# Editing a nanobody against Replication factor A protein 3

Target, Replication factor A protein 3 from Brettanomyces: MEAIRVNAKYIEQFPNRTVKVIGKLENFDASSKTGVLQSNGVVNLKFPANSPSYTKGKWYEFVATVDGTDSSLKVIEGVDMGDKLNEKAVNKMVDLCHKFPELFYDKSVSA

Starting nanobody, numbered sequentially rather than by an antibody scheme: QVQLVESGGGLVQAGGSLRLACIASGRTFSDYSMAWFRQAPGKEREFVAAISGLGRFTYYGESVKGRFTISRDNAKNTVYLQMNRLKPEDTAVYFCAAFGGGPSNVGSPYVLYFWGQGTQVTVSS

Co-folded model of the target and the binder:
């Protein structure tokens, strides 16, 4: 099941939905289990009590649910994407996913 | 890029009302949270109000809560600030700003703003 790809400009459209977001982690607070992700704007992250630590300055892809009350992301899991992603390219890809959803979702094809 | 132009400022007596407007040029106005800030002479720029891209969430500074209302019309690429029960201490240049992320992120060091030129509001006693 493919989660909808978002960044800061799309999250408000998907309250209570499972989404995925790529961004650069600007802050991680292990004691409050919160973080700040830069993904075409600021995205607030909430981590579960048992989450691993994440590293500031690295790029991640997070799968999360959108908190319907404030549009923060309740993180389910995260994948380290390294240090060298191209911010403009990622933002363009997300825009394309929303402009042409039929090309990126509902493709149940495997050769 | 977003370019922002404020209007609606002017001189008003204490107790009066004004409605500021900020028109954005650009294709994706609803992608941005919008905010109003103000700056009185010799003072730091102060947060006034913010509204999310779709308008679902609003935040207000304590000094204006209950008197000012932020709203937006995405069809017209416009954000408004309705200012009621104006006081002399509301005298300032009011700036419109656009930013990515939710309106609760105002004041975060990670937010990057696009700023308007400002419009003067003067409240006489």
């Amino acid at each position: 099941m493919e989660a909808i790809r978002v960044n800061a400009k799309y999250i408000e459209q998907f309250p209570n939905r499972t989404v995925k977001v790529i961004g650069k982690l600007e802050n991680f607070d292990a004691s409050s289990k919160t973080g700040v992700l830069q993904s075409n704007g600021v995205v607030n992250l909430k981590f579960p009590a048992n989450s691993p630590s994440y590293t500031k300055g690295k790029w991640y892809e997070f799968v999360a649910t959108v908190d319907g009350t404030d549009s923060s992301l309740k993180v389910i899991e995260g994948v380290d994407m390294g240090d060298k992603l191209n911010e403009k390219a990622v933002n363009k890809m997300v825009d394309l996913c929303h402009k042409f959803p039929e090309l990126f979702y509902d493709k149940s094809v495997s050769a | 890029q977003v370019q922002l132009v404020e209007s609606g400022g002017g001189l008003v007596q204490a107790g009066g009302s004004l409605r500021l407007a900020c028109i954005a040029s650009g294709r994706t106005f609803s992608d941005y949270s919008m905010a109003w800030f103000r700056q009185a002479p010799g003072k730091e720029r102060e947060f006034v109000a913010a509204i999310s891209g779709l308008g679902r969430f609003t935040y207000y500074g304590e000094s204006v809560k209950g008197r000012f209302t932020i709203s937006r019309d995405n069809a017209k690429n416009t954000v408004y600030l309705q200012m009621n029960r104006l006081k002399p201490e509301d005298t300032a240049v009011y700036f419109c700003a656009a930013f990515g992320g939710g309106p609760s992120n105002v004041g975060s060091p990670y937010v990057l703003y696009f700023w308007g030129q400002g419009t003067q509001v003067t409240v006489s006693s």

All structures and outcomes here are computed predictions, unverified by experiment.

## 1. G53K + Y110A

This variant was predicted to bind much more weakly than the starting design, the first reference. Gly53 in CDR2 had hydrogen-bonded through its backbone to target Glu12, while Tyr110 in CDR3 lay against target Glu26 and Val36. No reliable pose emerged, so crowding by lysine and loss of the ring both remained possible causes.

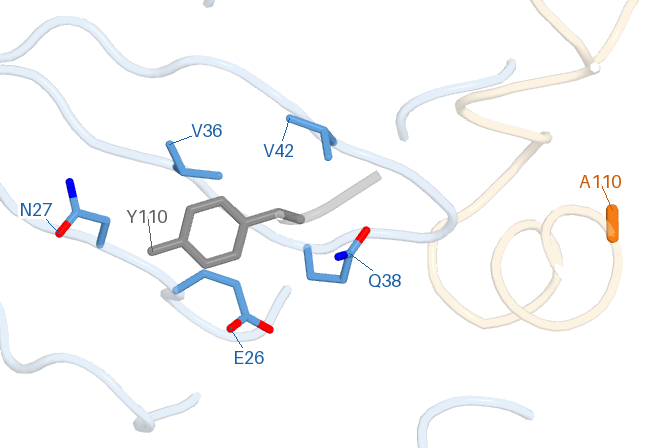
Y110A overlaid on the earlier pose near Glu26 and Val36, with the old side chain gray, the new one orange and target residues blue. The close-ups each come from a single predicted structure, whose polar contacts are dashed; the text counts only contacts that most of the models share.

## 2. G102D + Y110F

Predicted binding was essentially unchanged, and the reference stayed. Phe110 kept the packing against target Glu26 and Val36 and the backbone hydrogen bond to Gln38, suggesting that the tyrosine hydroxyl was dispensable. Asp102 in CDR3 only grazed the target.

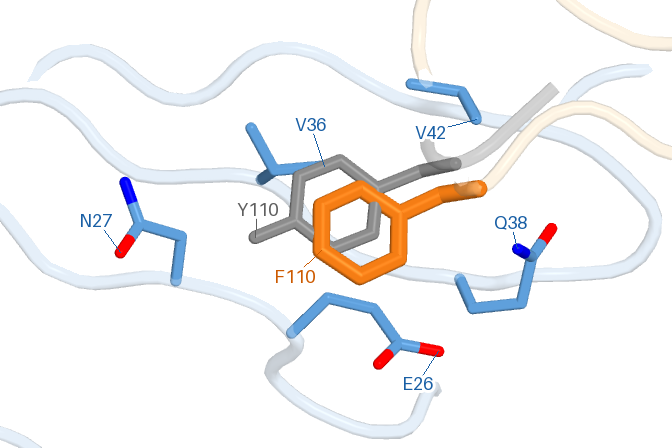
Y110F beside target Glu26, Val36 and Gln38.

## 3. G53R + G102I

These edits were predicted to impair binding, and the variant could not be placed reliably. Both replaced glycines at the interface, Gly53 by target Glu12 and Gly102 by target Val42. As with lysine earlier, a positive charge near Glu12 brought no evident benefit, perhaps because position 53 lacked room.

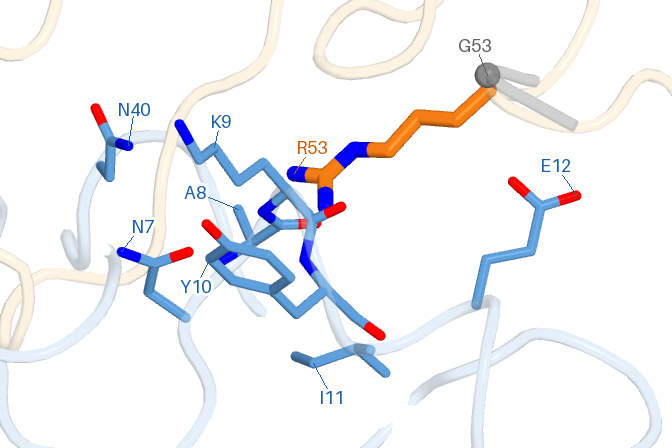
G53R overlaid on the earlier pose near target Lys9 and Glu12.

## 4. S52N + G55T

The variant was predicted to bind more weakly. In CDR2, Ser52 had hydrogen-bonded to target Glu12, with Gly55 close by. Larger side chains may have distorted the loop around that glutamate, though the pose was too uncertain to tell.

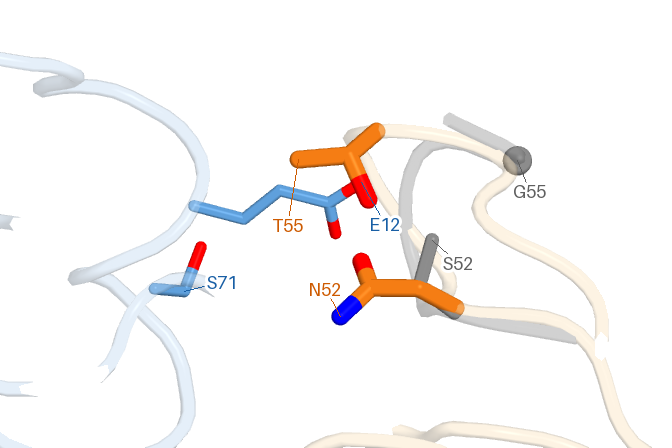
S52N + G55T overlaid on the earlier pose near target Glu12 and Ser71.

## 5. G100R + N105A

Predicted binding improved, and this CDR3 variant became the reference. Arg100 kept the backbone hydrogen bond to target Val42 and added packing and a hydrogen bond with Asn40. Ala105 gave up a hydrogen bond to target Asn44 but still rested on Val42. Binder Val111 also settled against Val42, and binder Phe57 against Gly68. Neither edit could be credited alone.

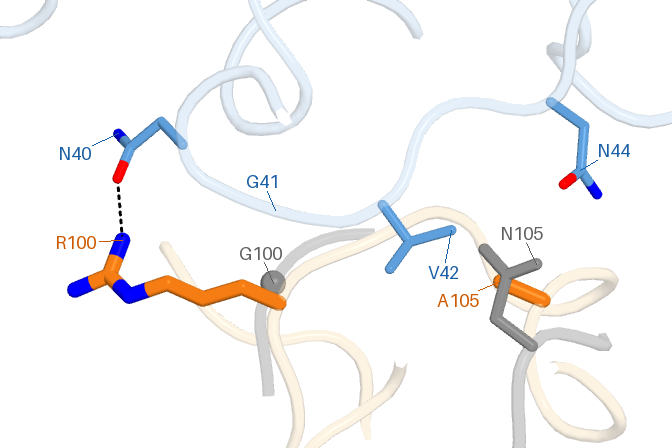
G100R + N105A beside target Asn40, Val42 and Asn44.

## 6. R56H + Y110W

With these edits, predicted binding stayed about level, and neither was kept. His56 in CDR2 reproduced the arginine's hydrogen bonds and packing with target Glu12. Trp110 covered target Glu26, Asn27 and Val36 as tyrosine had, so this patch appeared to accept different aromatic rings.

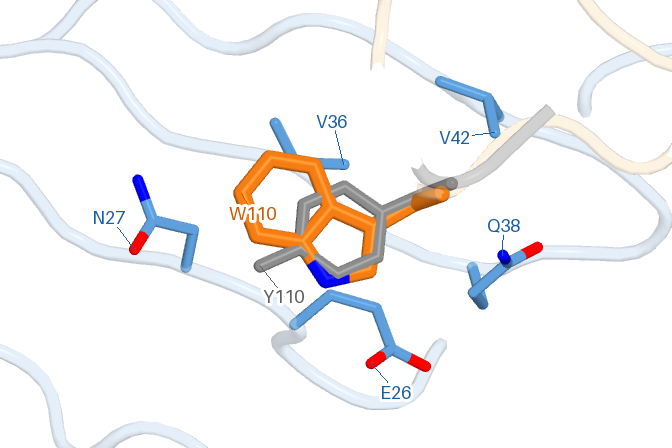
Y110W beside target Glu26, Asn27 and Val36.

## 7. L54R + G101R

Predicted binding was sharply reduced, and no dependable pose was found. Leu54 in CDR2 had packed against target Glu12 and Gln13, while Gly101 in CDR3 sat near target Ala8, Gly41 and Val42. Arginine may have been too bulky for that space or a poor substitute for leucine's nonpolar surface.

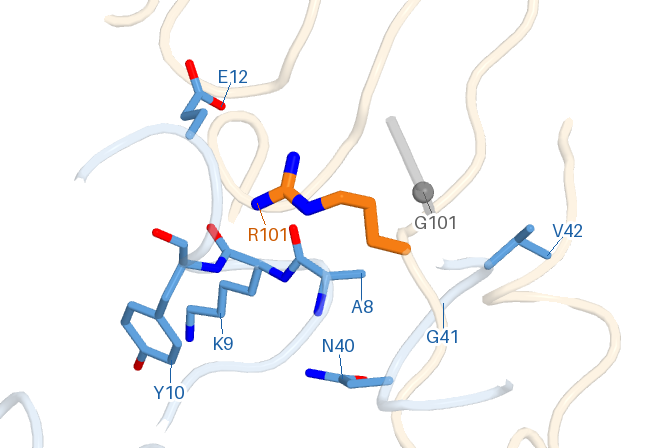
G101R overlaid on the earlier pose near target Ala8, Gly41 and Val42.

## 8. G101D + G102F

This pair was predicted to impair binding severely. The nanobody adopted a different pose: Asp101 lay against target Phe104, and Phe102 brushed target Arg5, Ile22 and Met93. The original site beside Val42 probably could not accommodate both side chains in place of glycines.

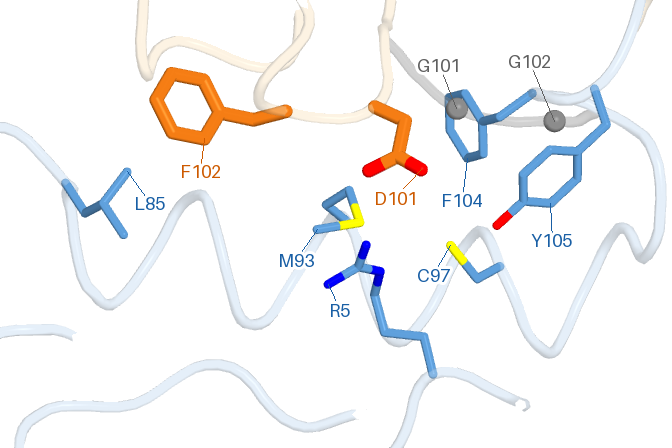
G101D + G102F near target Arg5, Met93 and Phe104, with the old binder overlaid on the new pose.

## 9. G102T

This single edit was predicted to improve binding greatly, and the variant became the reference. Where glycine had only skimmed the surface, Thr102 formed a backbone-to-backbone hydrogen bond with target Val42 and packed against Ser71. Binder Ser52 gained packing on Glu12, although Arg100 lost its contacts with target Asn40 and Tyr110 its bond to Gln38.

Threonine's compact, branched side chain may have steadied the loop in a shape suited to backbone pairing. Aspartate, isoleucine and phenylalanine had brought no gain here, but each had come with another edit.

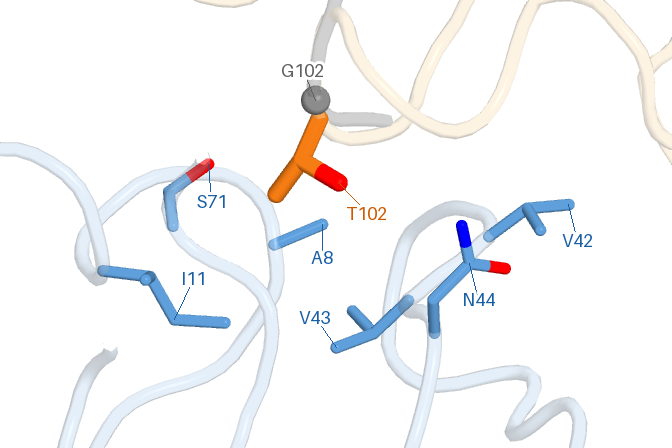
G102T beside target Val42 and Ser71.

## 10. S52R + R100G

The variant was predicted to bind far more weakly and had no trustworthy pose. It replaced the serine that hydrogen-bonded to target Glu12 and removed the arginine whose backbone paired with target Val42. Glycine at 100 had supported that pairing in the starting design, so crowding at 52 seemed the likelier cause of the lost pose.

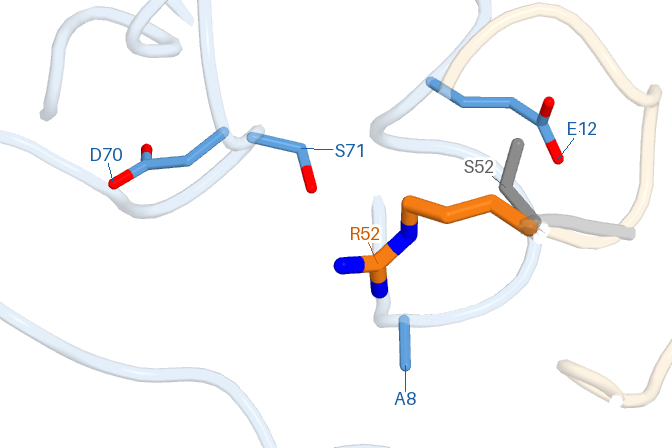
S52R overlaid on the earlier pose near target Ala8, Glu12 and Ser71.

## 11. D31Y + Y110T

Predicted binding fell steeply. Tyr31 in CDR1 still packed against target Lys9, but offered a neutral hydrogen bond in place of aspartate's salt bridge. Thr110 made only glancing contact with target Glu26 and Val36, which the ring had covered. Either loss could have mattered, and a restored hydrogen bond from binder Arg100 to Asn40 did not compensate.

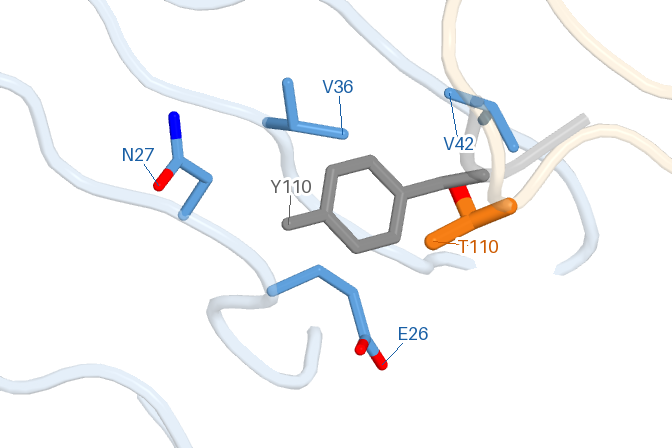
Y110T beside target Glu26, Asn27 and Val36.

## 12. L54G + F57E

These CDR2 edits were predicted to impair binding heavily, and the pose became uncertain. Leu54 had covered target Glu12 and Gln13, and Phe57 had spanned Glu12 and the target stretch from Gly68 to Ser71. Besides losing these nonpolar side chains, the variant may have suffered repulsion between Glu57 and target Glu12 or Asp70.

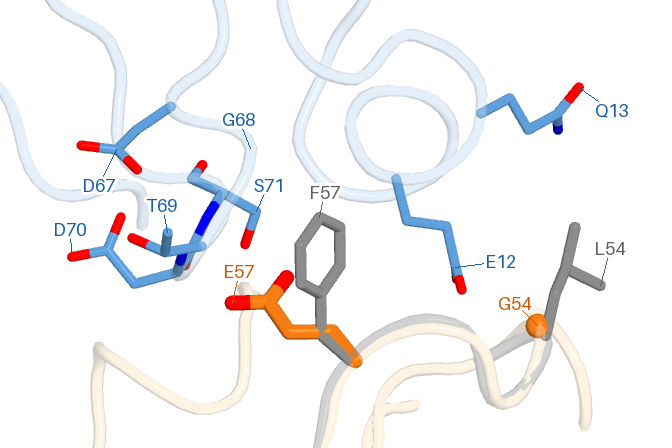
L54G + F57E overlaid on the earlier pose near target Glu12, Gln13, Thr69 and Asp70.

## 13. P103V

This CDR3 edit left predicted binding about the same and was not kept. Proline had lightly touched target Ser71, and valine similarly touched Asp70. Small changes elsewhere seemed to cancel: binder Thr102 gained packing on target Ile11, for example, while binder Phe57 lost it on Asp70.

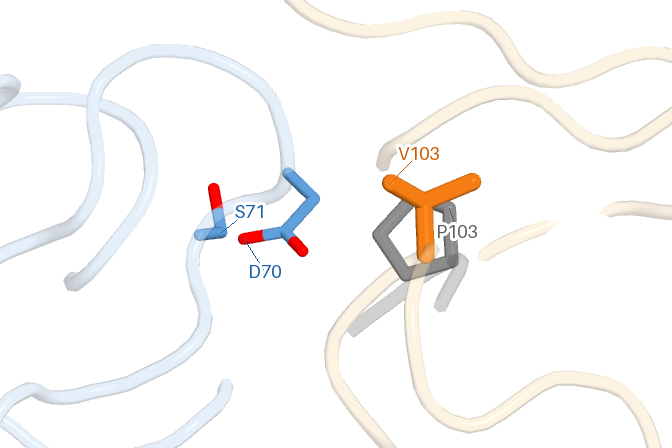
P103V beside target Asp70 and Ser71.

## 14. R100G + L112I

Predicted binding was reduced. Gly100 preserved the backbone bond to target Val42, and neither leucine nor isoleucine at 112 in CDR3 touched the target consistently. Apart from binder Phe57 losing its packing on Asp70, the contacts offered little explanation.

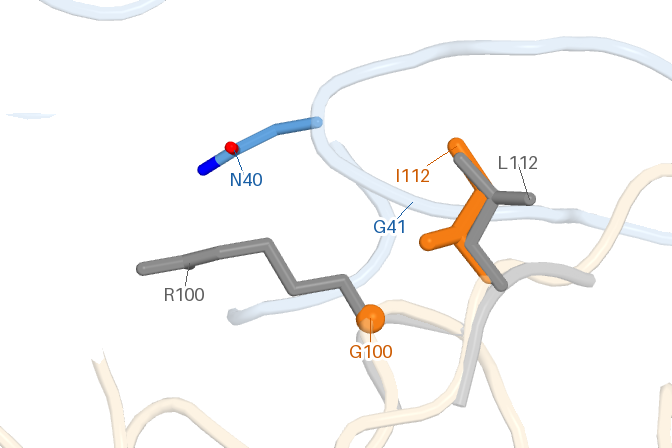
R100G + L112I with target Asn40 and Gly41.

## 15. S104N + Y113F

This CDR3 variant was predicted to bind more tightly and became the reference. Asn104 retained serine's hydrogen bonds, from its own backbone to target Asn44 and to the backbone of target Asp70. It added bonds to Asn44 and Ser72 and packed against Asp70, plausibly because the amide reaches farther and can both donate and accept. Position 113 had no persistent target contact before or after, making S104N the likelier contributor, though it was not tested alone.

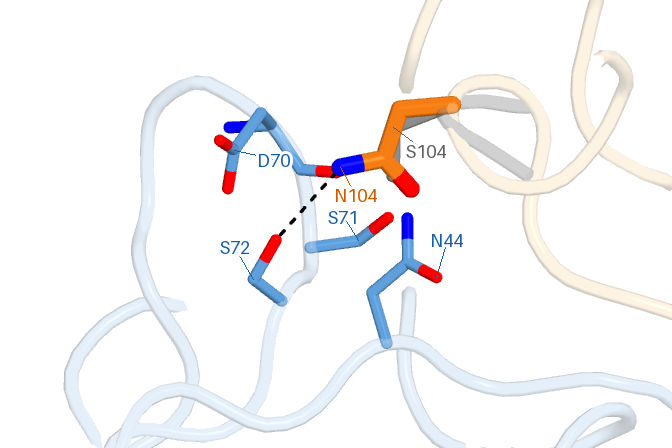
S104N beside target Asn44, Asp70 and Ser72.

## 16. F57I + A105Q

The variant was predicted to bind much more weakly. Of phenylalanine's broad footprint on the target, Ile57 kept only Asp70. Gln105 added hydrogen bonds to target Asn44 and the Val42 backbone, and earlier contacts with Asn40 and Gln38 returned. However, binder Thr102 lost its hold on Val42 and Ser71, and binder Gly55 its bond to Glu12. The new polar contacts apparently could not offset these losses.

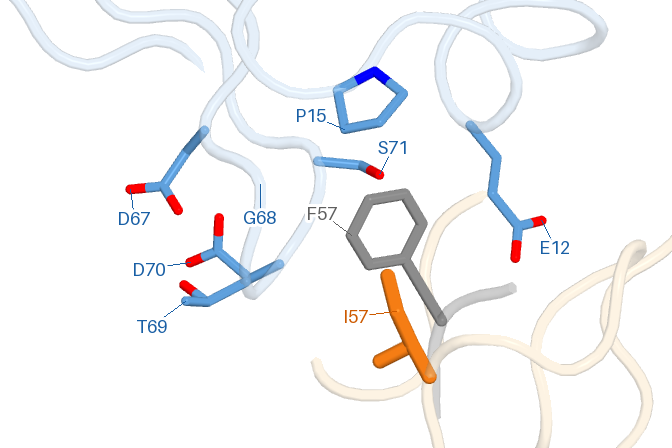
F57I beside target Glu12, Gly68, Thr69 and Asp70.

## The best design and what this target favors

The best design was variant 15, carrying G100R + G102T + S104N + N105A + Y113F. It had a confidently modelled interface and was predicted to bind far more tightly than the start.

Final sequence: QVQLVESGGGLVQAGGSLRLACIASGRTFSDYSMAWFRQAPGKEREFVAAISGLGRFTYYGESVKGRFTISRDNAKNTVYLQMNRLKPEDTAVYFCAAFRGTPNAVGSPYVLFFWGQGTQVTVSS

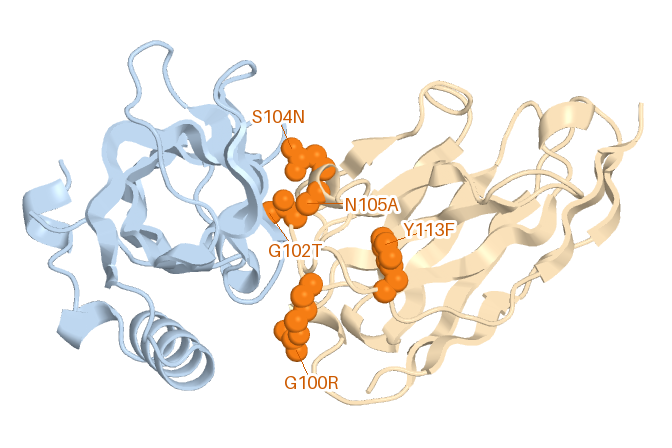
The final complex, with the target pale blue, the binder pale orange and side chains that differ from the start as orange spheres.

The predictions favored a CDR2 wrapped around target Glu12, with small residues at 52, 53 and 55 and leucine at 54. Position 56 accepted arginine or histidine, while Phe57 reached across to target Gly68 through Ser71. In CDR1, they favored keeping Asp31 opposite target Lys9.

In CDR3, they favored backbone pairing with target Val42 through Arg100 and Thr102, with glycine between them. Threonine at 102 was the only gain traced to a single edit. The preferred designs also had an asparagine at 104 bridging target Asn44, Asp70 and Ser72, a small alanine at 105, and an aromatic ring at 110 over target Glu26, Asn27 and Val36.

The changes to avoid, inferred from paired edits, were larger side chains at 52, 53 or 101, loss of the ring at 57 or 110, and long positive residues at 52 to 54 despite the nearby glutamate.